# Reshaping an antibody interface against a DUF3060 protein

The target, a DUF3060 domain-containing protein from Sphingomonadales, had this sequence: MRLIRRVTVMAVAAVGLASLSAYAQDSFQGAGQNSQLDCAGKSAEIVGADNDLVITGACQRLEIQGASNRIRVDMAKNGIIEVTGASNTIHWTTPDGSRPRLRVTGAANRISGKAR

The starting antibody Fv, made of heavy chain (HC) and light chain (LC) variable domains, was: VH: QVQLTESGPGLVAPSQSLSITCTVSGFSLTKYDAHWVRQPPGKGLEWLVVIDDEDYKLYNSALKSRLSISKDNSKSQVFLKMNSLQTDDTAMYYCARQRKSAYWGQGTTLTVSS VL: DIELTQSPATLSVTPGDSVSLSCRASQSILFALHWYQQKSHESPRLLIKYASTLDSGIPSRFSGSGSGTDFTLSINSVETEDFGMYFCQQPYGNSYTFGGGTKLEIK

Structure prediction before any mutation:
Amino acid sequence: MRLIRRVTVMAVAAVGLASLSAYAQDSFQGAGQNSQLDCAGKSAEIVGADNDLVITGACQRLEIQGASNRIRVDMAKNGIIEVTGASNTIHWTTPDGSRPRLRVTGAANRISGKAR
Amino acid sequence: QVQLTESGPGLVAPSQSLSITCTVSGFSLTKYDAHWVRQPPGKGLEWLVVIDDEDYKLYNSALKSRLSISKDNSKSQVFLKMNSLQTDDTAMYYCARQRKSAYWGQGTTLTVSS
Amino acid sequence: DIELTQSPATLSVTPGDSVSLSCRASQSILFALHWYQQKSHESPRLLIKYASTLDSGIPSRFSGSGSGTDFTLSINSVETEDFGMYFCQQPYGNSYTFGGGTKLEIK
Repeated sequence: MRLIRRVTVMAVAAVGLASLSAYAQDSFQGAGQNSQLDCAGKSAEIVGADNDLVITGACQRLEIQGASNRIRVDMAKNGIIEVTGASNTIHWTTPDGSRPRLRVTGAANRISGKAR
Repeated sequence: QVQLTESGPGLVAPSQSLSITCTVSGFSLTKYDAHWVRQPPGKGLEWLVVIDDEDYKLYNSALKSRLSISKDNSKSQVFLKMNSLQTDDTAMYYCARQRKSAYWGQGTTLTVSS
Repeated sequence: DIELTQSPATLSVTPGDSVSLSCRASQSILFALHWYQQKSHESPRLLIKYASTLDSGIPSRFSGSGSGTDFTLSINSVETEDFGMYFCQQPYGNSYTFGGGTKLEIK
């Protein structure tokens, strides 16, 4: 199992020198792994196949590129789930049961959810 | 140790129904998929059906009207039923798990003959 | 249904040769393509999953490549134990079809 943290570097110029701000985003890459991730109110990216993942932390964005992943994810209200791949199963929850926005490319992906 | 073992009737008359059982051990059907695949003598592989850990089912489209799959998680068993058998249903029938690492049973032979 | 066409139908080689087997899908299946080996009187054995990922315990002389519609299984330096049938399968569509197979035989 690999957990790869993506650091989004936003260069901020100030008078003199800008302080660099980095925003950690959990990025998971694996095959056949069982793991738990924490969005910490931000985003998660999943790349791989045959993974079983539990994702907590009220994700604003979940991105999946892969196949046959099984994902349970705690989504923020008004979040987005993006899937590219095949035969992924995603069970989301939101505080009020509202459905995340979905963008799905591929076949046989199943995305469903309920109130938390 | 992961194992899958098929058992079935061996010989069945045309127009009758097939029932075969796959008994699994070393993993839970509440966490993994189960597939049925057949192979006529001297021919290639034909995928039949899958049932996943949440009872979602996907069937070979050409055979869907004759197939059903079910499982009993507490007994670690997966059941295949096929109706209206004909002689060209004669084949070796395998059950298999594909997620994480693949495992196949030894297969059970079905002969459809009068 | 998505058709998988394997070529050649038969491939005759000498141990030590390197070979490539082709599987072509009738429509894009992204990377969703498995490769199986089947020896005489045995159950199929998964070699490669999702185009390029070796299954556990498979020798590194096997490799897979391709995406979309064209896929290749490569065997670097064929060993005597590698002779047999090779099938591709797509777990992408509404029916997880197999290709017709390629027979790898000794020359």

The site spanned neighboring strands and loops of the target. The HC faced its charged residues, including D50, D52, R70 and R110, while the LC lay mostly against small ones such as A49, G66, A67, G85 and A86. Antibody residues carry an HC or LC label and are numbered sequentially along each chain; unlabeled residues belong to the target.

All structures and binding effects here were computed, not measured in a laboratory. Each step tested a set of substitutions on the baseline, meaning the best design up to then.

## The heavy-chain loops and LC CDR3

Step 1 combined HC E54Q with LC Y92W. All told, the variant was predicted to bind more weakly, and the starting design remained the baseline. HC E54 had formed a salt bridge with R72 and a hydrogen bond to H91, whereas the uncharged glutamine only grazed R110. The tryptophan traded LC Y92's contact with A86 for G66, A67 and G85. That wider packing may have been too little to offset the lost polar bonds.

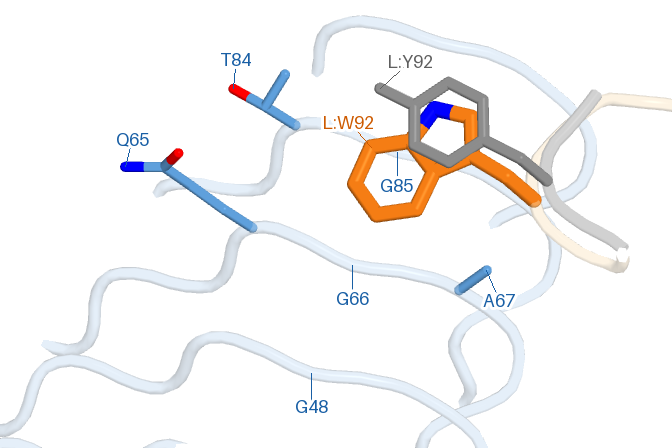
LC Y92W near G66, A67 and G85, with the old side chain overlaid on the new pose in gray, the new one in orange and target residues in blue. Each close-up shows one of several predicted models, with close polar atoms joined by dashes; the text follows the consensus of the predictions, so the two can differ.

Step 2 introduced HC D52Q, HC K100L and LC Y92K. The computed verdict was strongly destabilizing for binding, and all three were dropped. No reliable pose emerged, so only the old contacts offered clues. HC D52 had paired with R110, and LC Y92 had rested on A86. HC K100 had formed a salt bridge with target D52 and hydrogen bonds to N34 and nearby backbone, none of which a leucine side chain can supply.

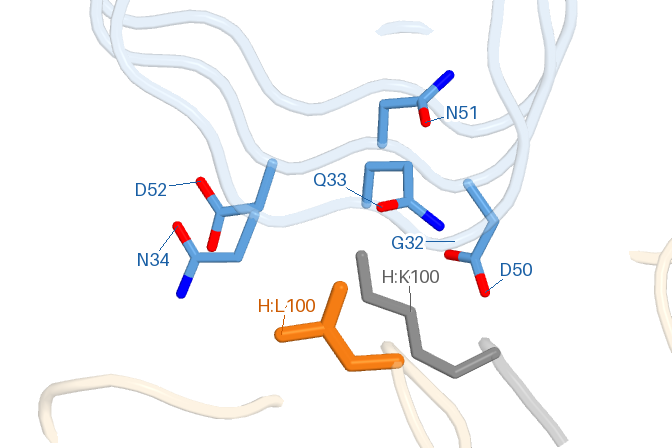
HC K100L shown with N34, D50 and D52 of the target.

Step 3 paired HC D53E with HC K100T. The predicted interface was far worse than the baseline's, again without a trustworthy pose, and the pair was discarded. Glutamate preserved the charge that HC D53 had offered R70, though on a longer side chain. Threonine had neither lysine's charge nor its reach toward target D52, making it the likelier cause.

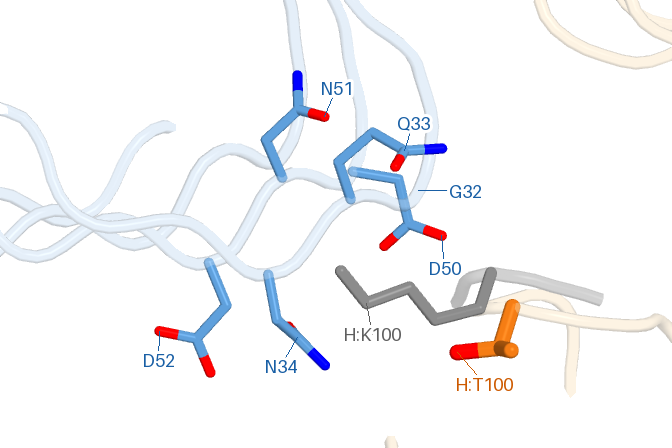
HC K100T shown with G32, N34, D50 and D52 of the target.

Step 4 made HC K31S, HC D53W and LC N94F. Per the model, these probably boosted affinity, and the variant became the baseline. HC K31 had brushed the like-charged R70, whereas the serine hydrogen-bonded to it through the backbone. The tryptophan gave up a salt bridge with R70 but packed against R70 and T89, and HC D33 formed a salt bridge with that arginine instead. LC F94 covered A107 and A108, where asparagine had made no lasting contact, and HC R99 gained a hydrogen bond to S68. Added nonpolar contact with the charge pairing preserved was a plausible explanation, though no single substitution could be credited.

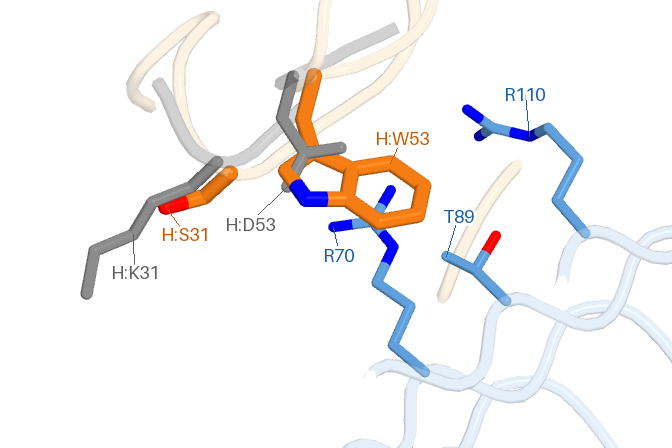
HC D53W and HC K31S shown with R70, T89 and R110.

## The aromatic residues and HC CDR3

Step 5 tried HC Y56Q with LC Y92F. Against the target, the variant was predicted to perform worse than the baseline, which stayed in place. The glutamine still lay against R110, while the phenylalanine touched G85 instead of A86 and G106. The pose shifted, HC R99 lost hydrogen bonds to S68 and the D50 backbone, and LC F31 left G66. The cost therefore seemed to extend well beyond the substituted positions.

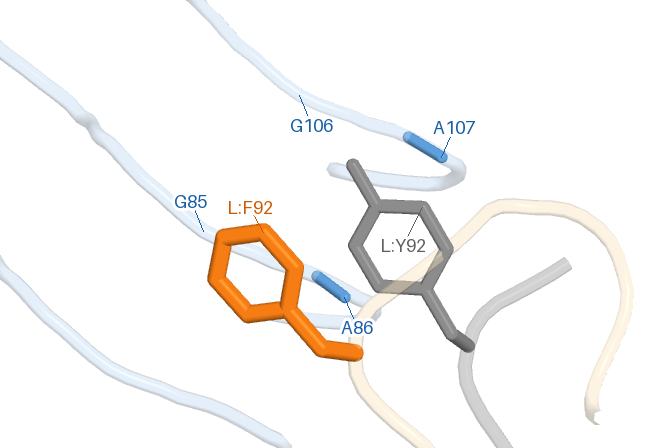
LC Y92F shown with G85, A86, G106 and A107.

Step 6 brought together HC R99Q, HC K100W and LC F31L. The bottom line was much poorer predicted binding, with no dependable pose, and none was kept. HC R99 and HC K100 had both formed salt bridges with target D52 and hydrogen bonds to the D50 backbone. This variant removed both positive charges from that acidic patch, along with the LC F31 ring that had covered G66 and A67.

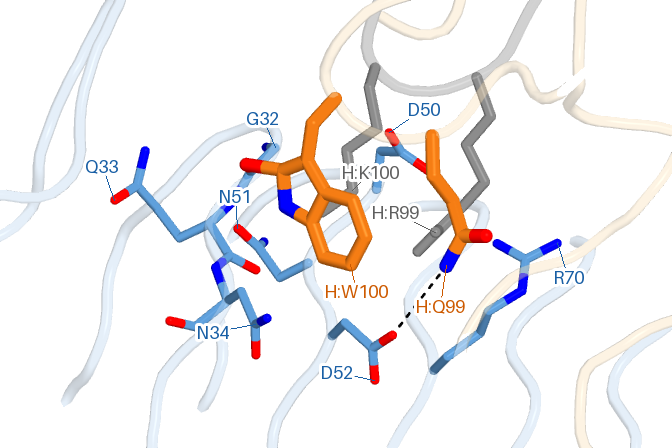
HC K100W and HC R99Q shown with N34, D50, D52 and R70 of the target.

Step 7 combined HC Y56F, LC T53I and LC F94E. Overall, the variant was expected to bind about as well as the baseline and was not adopted. HC F56 packed against R110 just as tyrosine had. LC I53 reached A31, where threonine had no stable contact, while LC E94 lost the ring's contacts with A107 and A108. A gain and a loss may have canceled, or each may have been small.

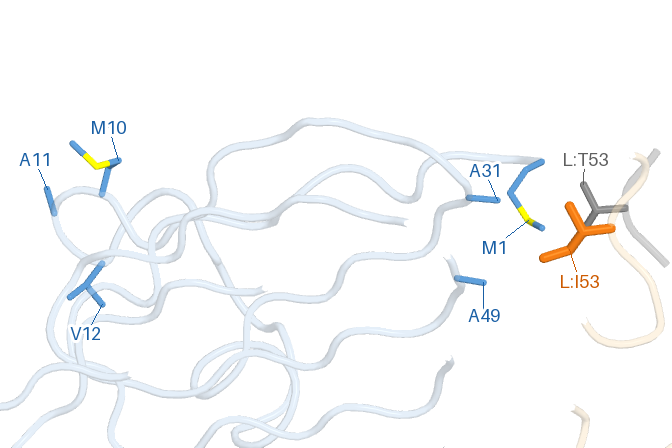
LC T53I shown with A31, A49 and residues near the target's N-terminus.

Step 8 introduced LC Y50R, LC S52L and LC Y92F. The modelled verdict was destabilizing, so the baseline stood. LC Y50 had packed against A49, D50 and A67 and hydrogen-bonded to D50. Arginine formed a salt bridge with D50 but kept only the A49 packing. Neither serine nor leucine at LC 52 engaged the target, and LC F92 touched G85 and A86 but not G106. HC R99 also lost hydrogen bonds to S68 and the N51 backbone. The new charge pair apparently did not cover these losses.

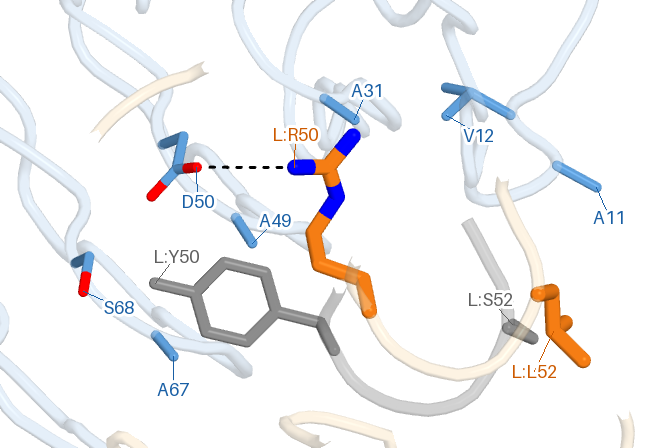
LC Y50R and LC S52L shown with A49, D50, A67 and S68.

## Around R110 and A67

Step 9 paired HC Y56F with LC Y96H. The computed interface was likely better than the baseline's, and both were carried forward. HC F56 stayed against R110, while LC H96 lost tyrosine's faint contact with S87. The gains lay elsewhere: HC L58 packed against A108, HC K100 against D50 and LC Y92 against G85, although HC K100 lost a hydrogen bond to the G32 backbone. The substituted residues' own contacts did not explain the result; the antibody may simply have settled more closely.

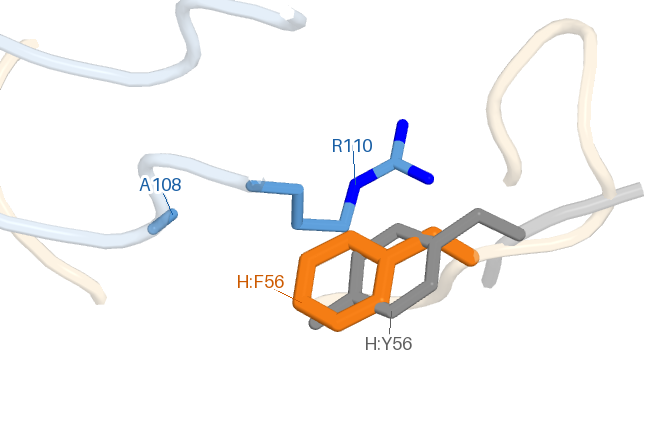
HC Y56F shown with A108 and R110.

Step 10 made LC A32V and LC T53I. According to the model, they probably raised affinity, and this variant became the baseline. Neither old residue had made steady contact. The valine now packed against A67, which LC Y50 no longer did, and the isoleucine just reached A31. HC R99 also added a salt bridge with D50. Modestly larger nonpolar side chains seemed to suit these alanines, though LC T53I had also appeared in the neutral step 7 and its share was uncertain.

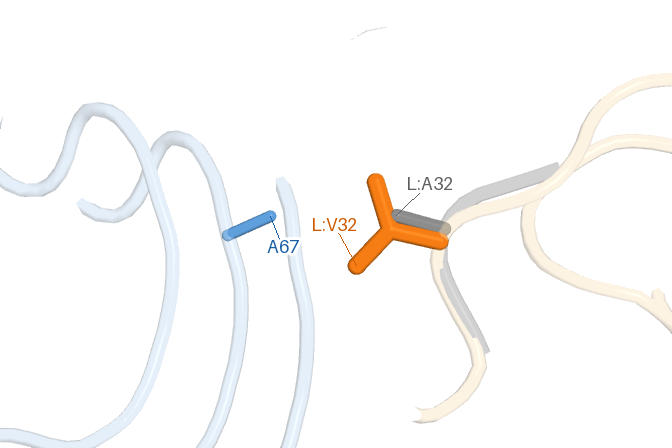
LC A32V shown with A67.

## The acidic patch at D50 and D52

Step 11 tried HC W53D with HC K100T. The variant was predicted to perform worse than the baseline and was set aside. The restored aspartate regained its salt bridge with R70 but lost tryptophan's contact with T89. Threonine kept only a backbone hydrogen bond to D50, giving up the salt bridge with target D52, the hydrogen bond to N34 and the packing on G32 and D50. HC R99 lost a hydrogen bond to S68. Unlike step 3, this variant had a usable pose, which supported the idea that threonine was too short for the site.

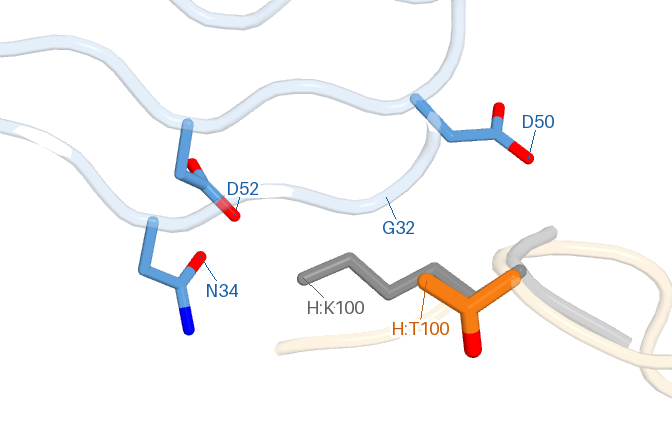
HC K100T shown with G32, N34, D50 and D52 of the target.

Step 12 combined LC Y50K with LC G93L. The upshot was much poorer predicted binding, and neither was retained. Lysine kept contact with A49 and D50 and exchanged a hydrogen bond for a salt bridge. Leucine packed against A86, where glycine had only skimmed A107. Despite some gains elsewhere, HC L58 left A108, LC F31 left G66 and HC R99 lost a hydrogen bond to S68. Bulk in place of glycine may have disturbed the fit, and as in step 8, a salt bridge from LC 50 did not rescue the variant.

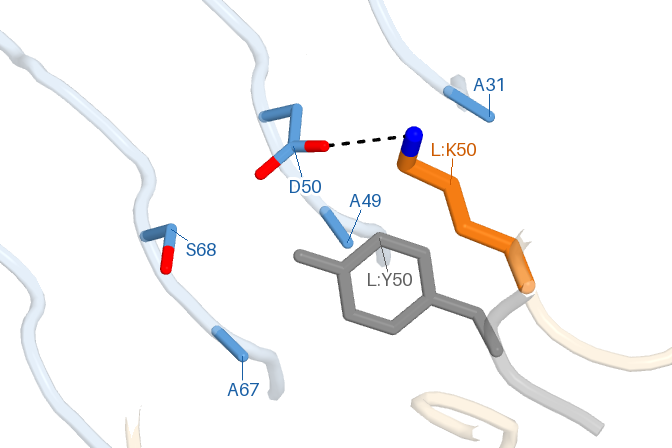
LC Y50K shown with A49, D50, A67 and S68.

Step 13 introduced HC R99S and LC L30Y. Taken together, they were predicted to weaken binding greatly and were rejected. LC Y30 rested on T84 as leucine had. HC R99, however, had formed salt bridges with target D50 and D52 and hydrogen bonds to the D50, N51 and S68 backbone, while serine scarcely reached D50 and R70. The salt bridges from HC D33 and HC K100 also vanished, as did the hydrogen bond from LC Y50. This suggested that the arginine supported its neighbors' contacts too.

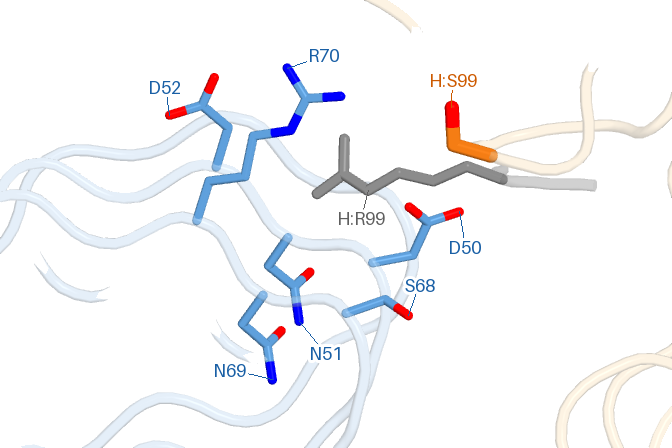
HC R99S shown with D50, N51, D52, S68 and R70 of the target.

## The small-residue surface around A86 and A107

Step 14 paired LC Y92I with LC F94I. The computed verdict was heavily destabilizing, leaving the baseline unchanged. LC I92 touched A67 instead of G85 and A86, and LC I94 kept A107 but lost A108. LC V32 moved from A67 to A49, LC F31 left G66 and HC R99 lost a hydrogen bond to S68. Branched side chains seemed to cover this surface less well than flat rings, although the neutral result with LC F94E cautioned against blaming the loss of that ring alone.

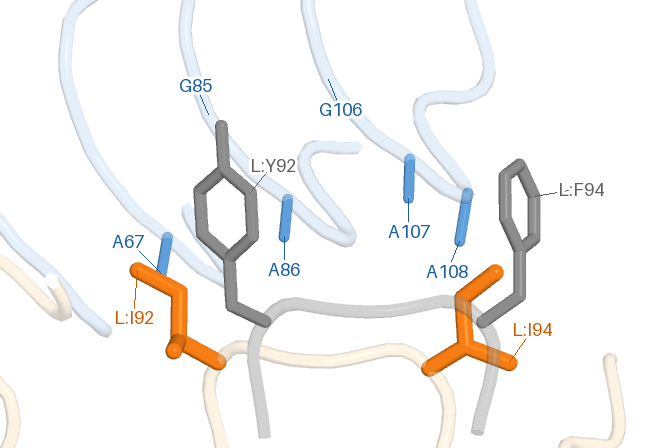
LC Y92I and LC F94I shown with A67, G85, A86, A107 and A108.

Step 15 made LC Y50D, LC Y92F and LC F94I. The modelled interface was far worse than the baseline's, and the set was dropped. The aspartate lost tyrosine's packing and hydrogen bond with target D50, which it would be expected to repel, and only grazed A31 and A49. LC F92 retained G85 and A86, while LC I94 again missed A108. HC R99 lost a hydrogen bond to S68, HC K100 its packing on D50 and LC F31 its contact with G66.

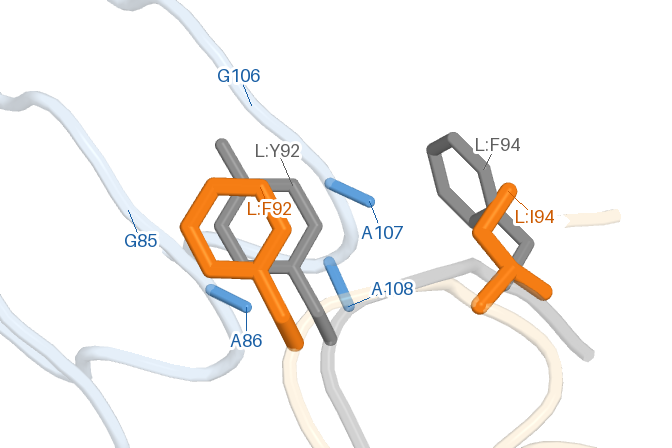
LC Y92F and LC F94I shown with G85, A86, A107 and A108.

## The resulting interface

The best design came from step 10. It carried HC K31S, HC D53W, HC Y56F, LC A32V, LC T53I, LC N94F and LC Y96H, and was predicted to bind far better than the starting antibody, with a confidently modelled interface.

Its sequence was: VH: QVQLTESGPGLVAPSQSLSITCTVSGFSLTSYDAHWVRQPPGKGLEWLVVIDWEDFKLYNSALKSRLSISKDNSKSQVFLKMNSLQTDDTAMYYCARQRKSAYWGQGTTLTVSS VL: DIELTQSPATLSVTPGDSVSLSCRASQSILFVLHWYQQKSHESPRLLIKYASILDSGIPSRFSGSGSGTDFTLSINSVETEDFGMYFCQQPYGFSHTFGGGTKLEIK

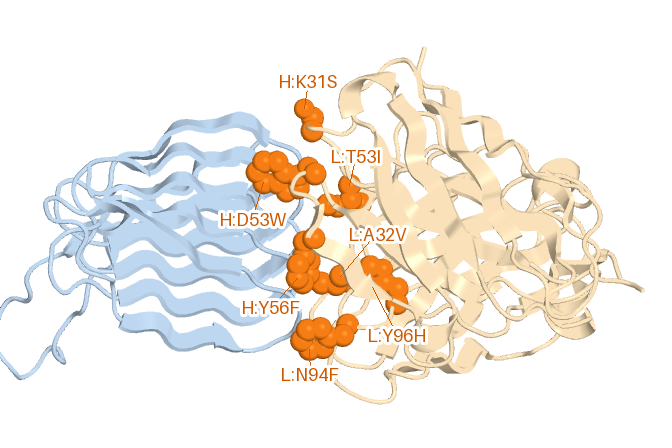
The whole final complex, with the target in pale blue, the antibody in pale orange and side chains that differ from the start as orange spheres.

Because substitutions came in groups, the preference at any one position remained an inference. The predictions most clearly favored long, positively charged side chains at HC R99 and HC K100, facing target D50 and D52 and their surrounding backbone. Around the target's arginines, they favored acidic partners with aromatic rings alongside: HC D33 and HC W53 at R70, and HC D52, HC E54 and HC F56 at R110.

Over the glycine- and alanine-rich surface, they favored rings at LC F31, LC Y50, LC Y92 and, less firmly, LC F94, with a compact valine at LC 32. They argued against neutralizing or shortening HC 99 or HC 100, placing a charge of either sign at LC 50, and adding bulk at LC G93. Every variant that replaced LC Y92, even with phenylalanine, was also predicted to bind more weakly.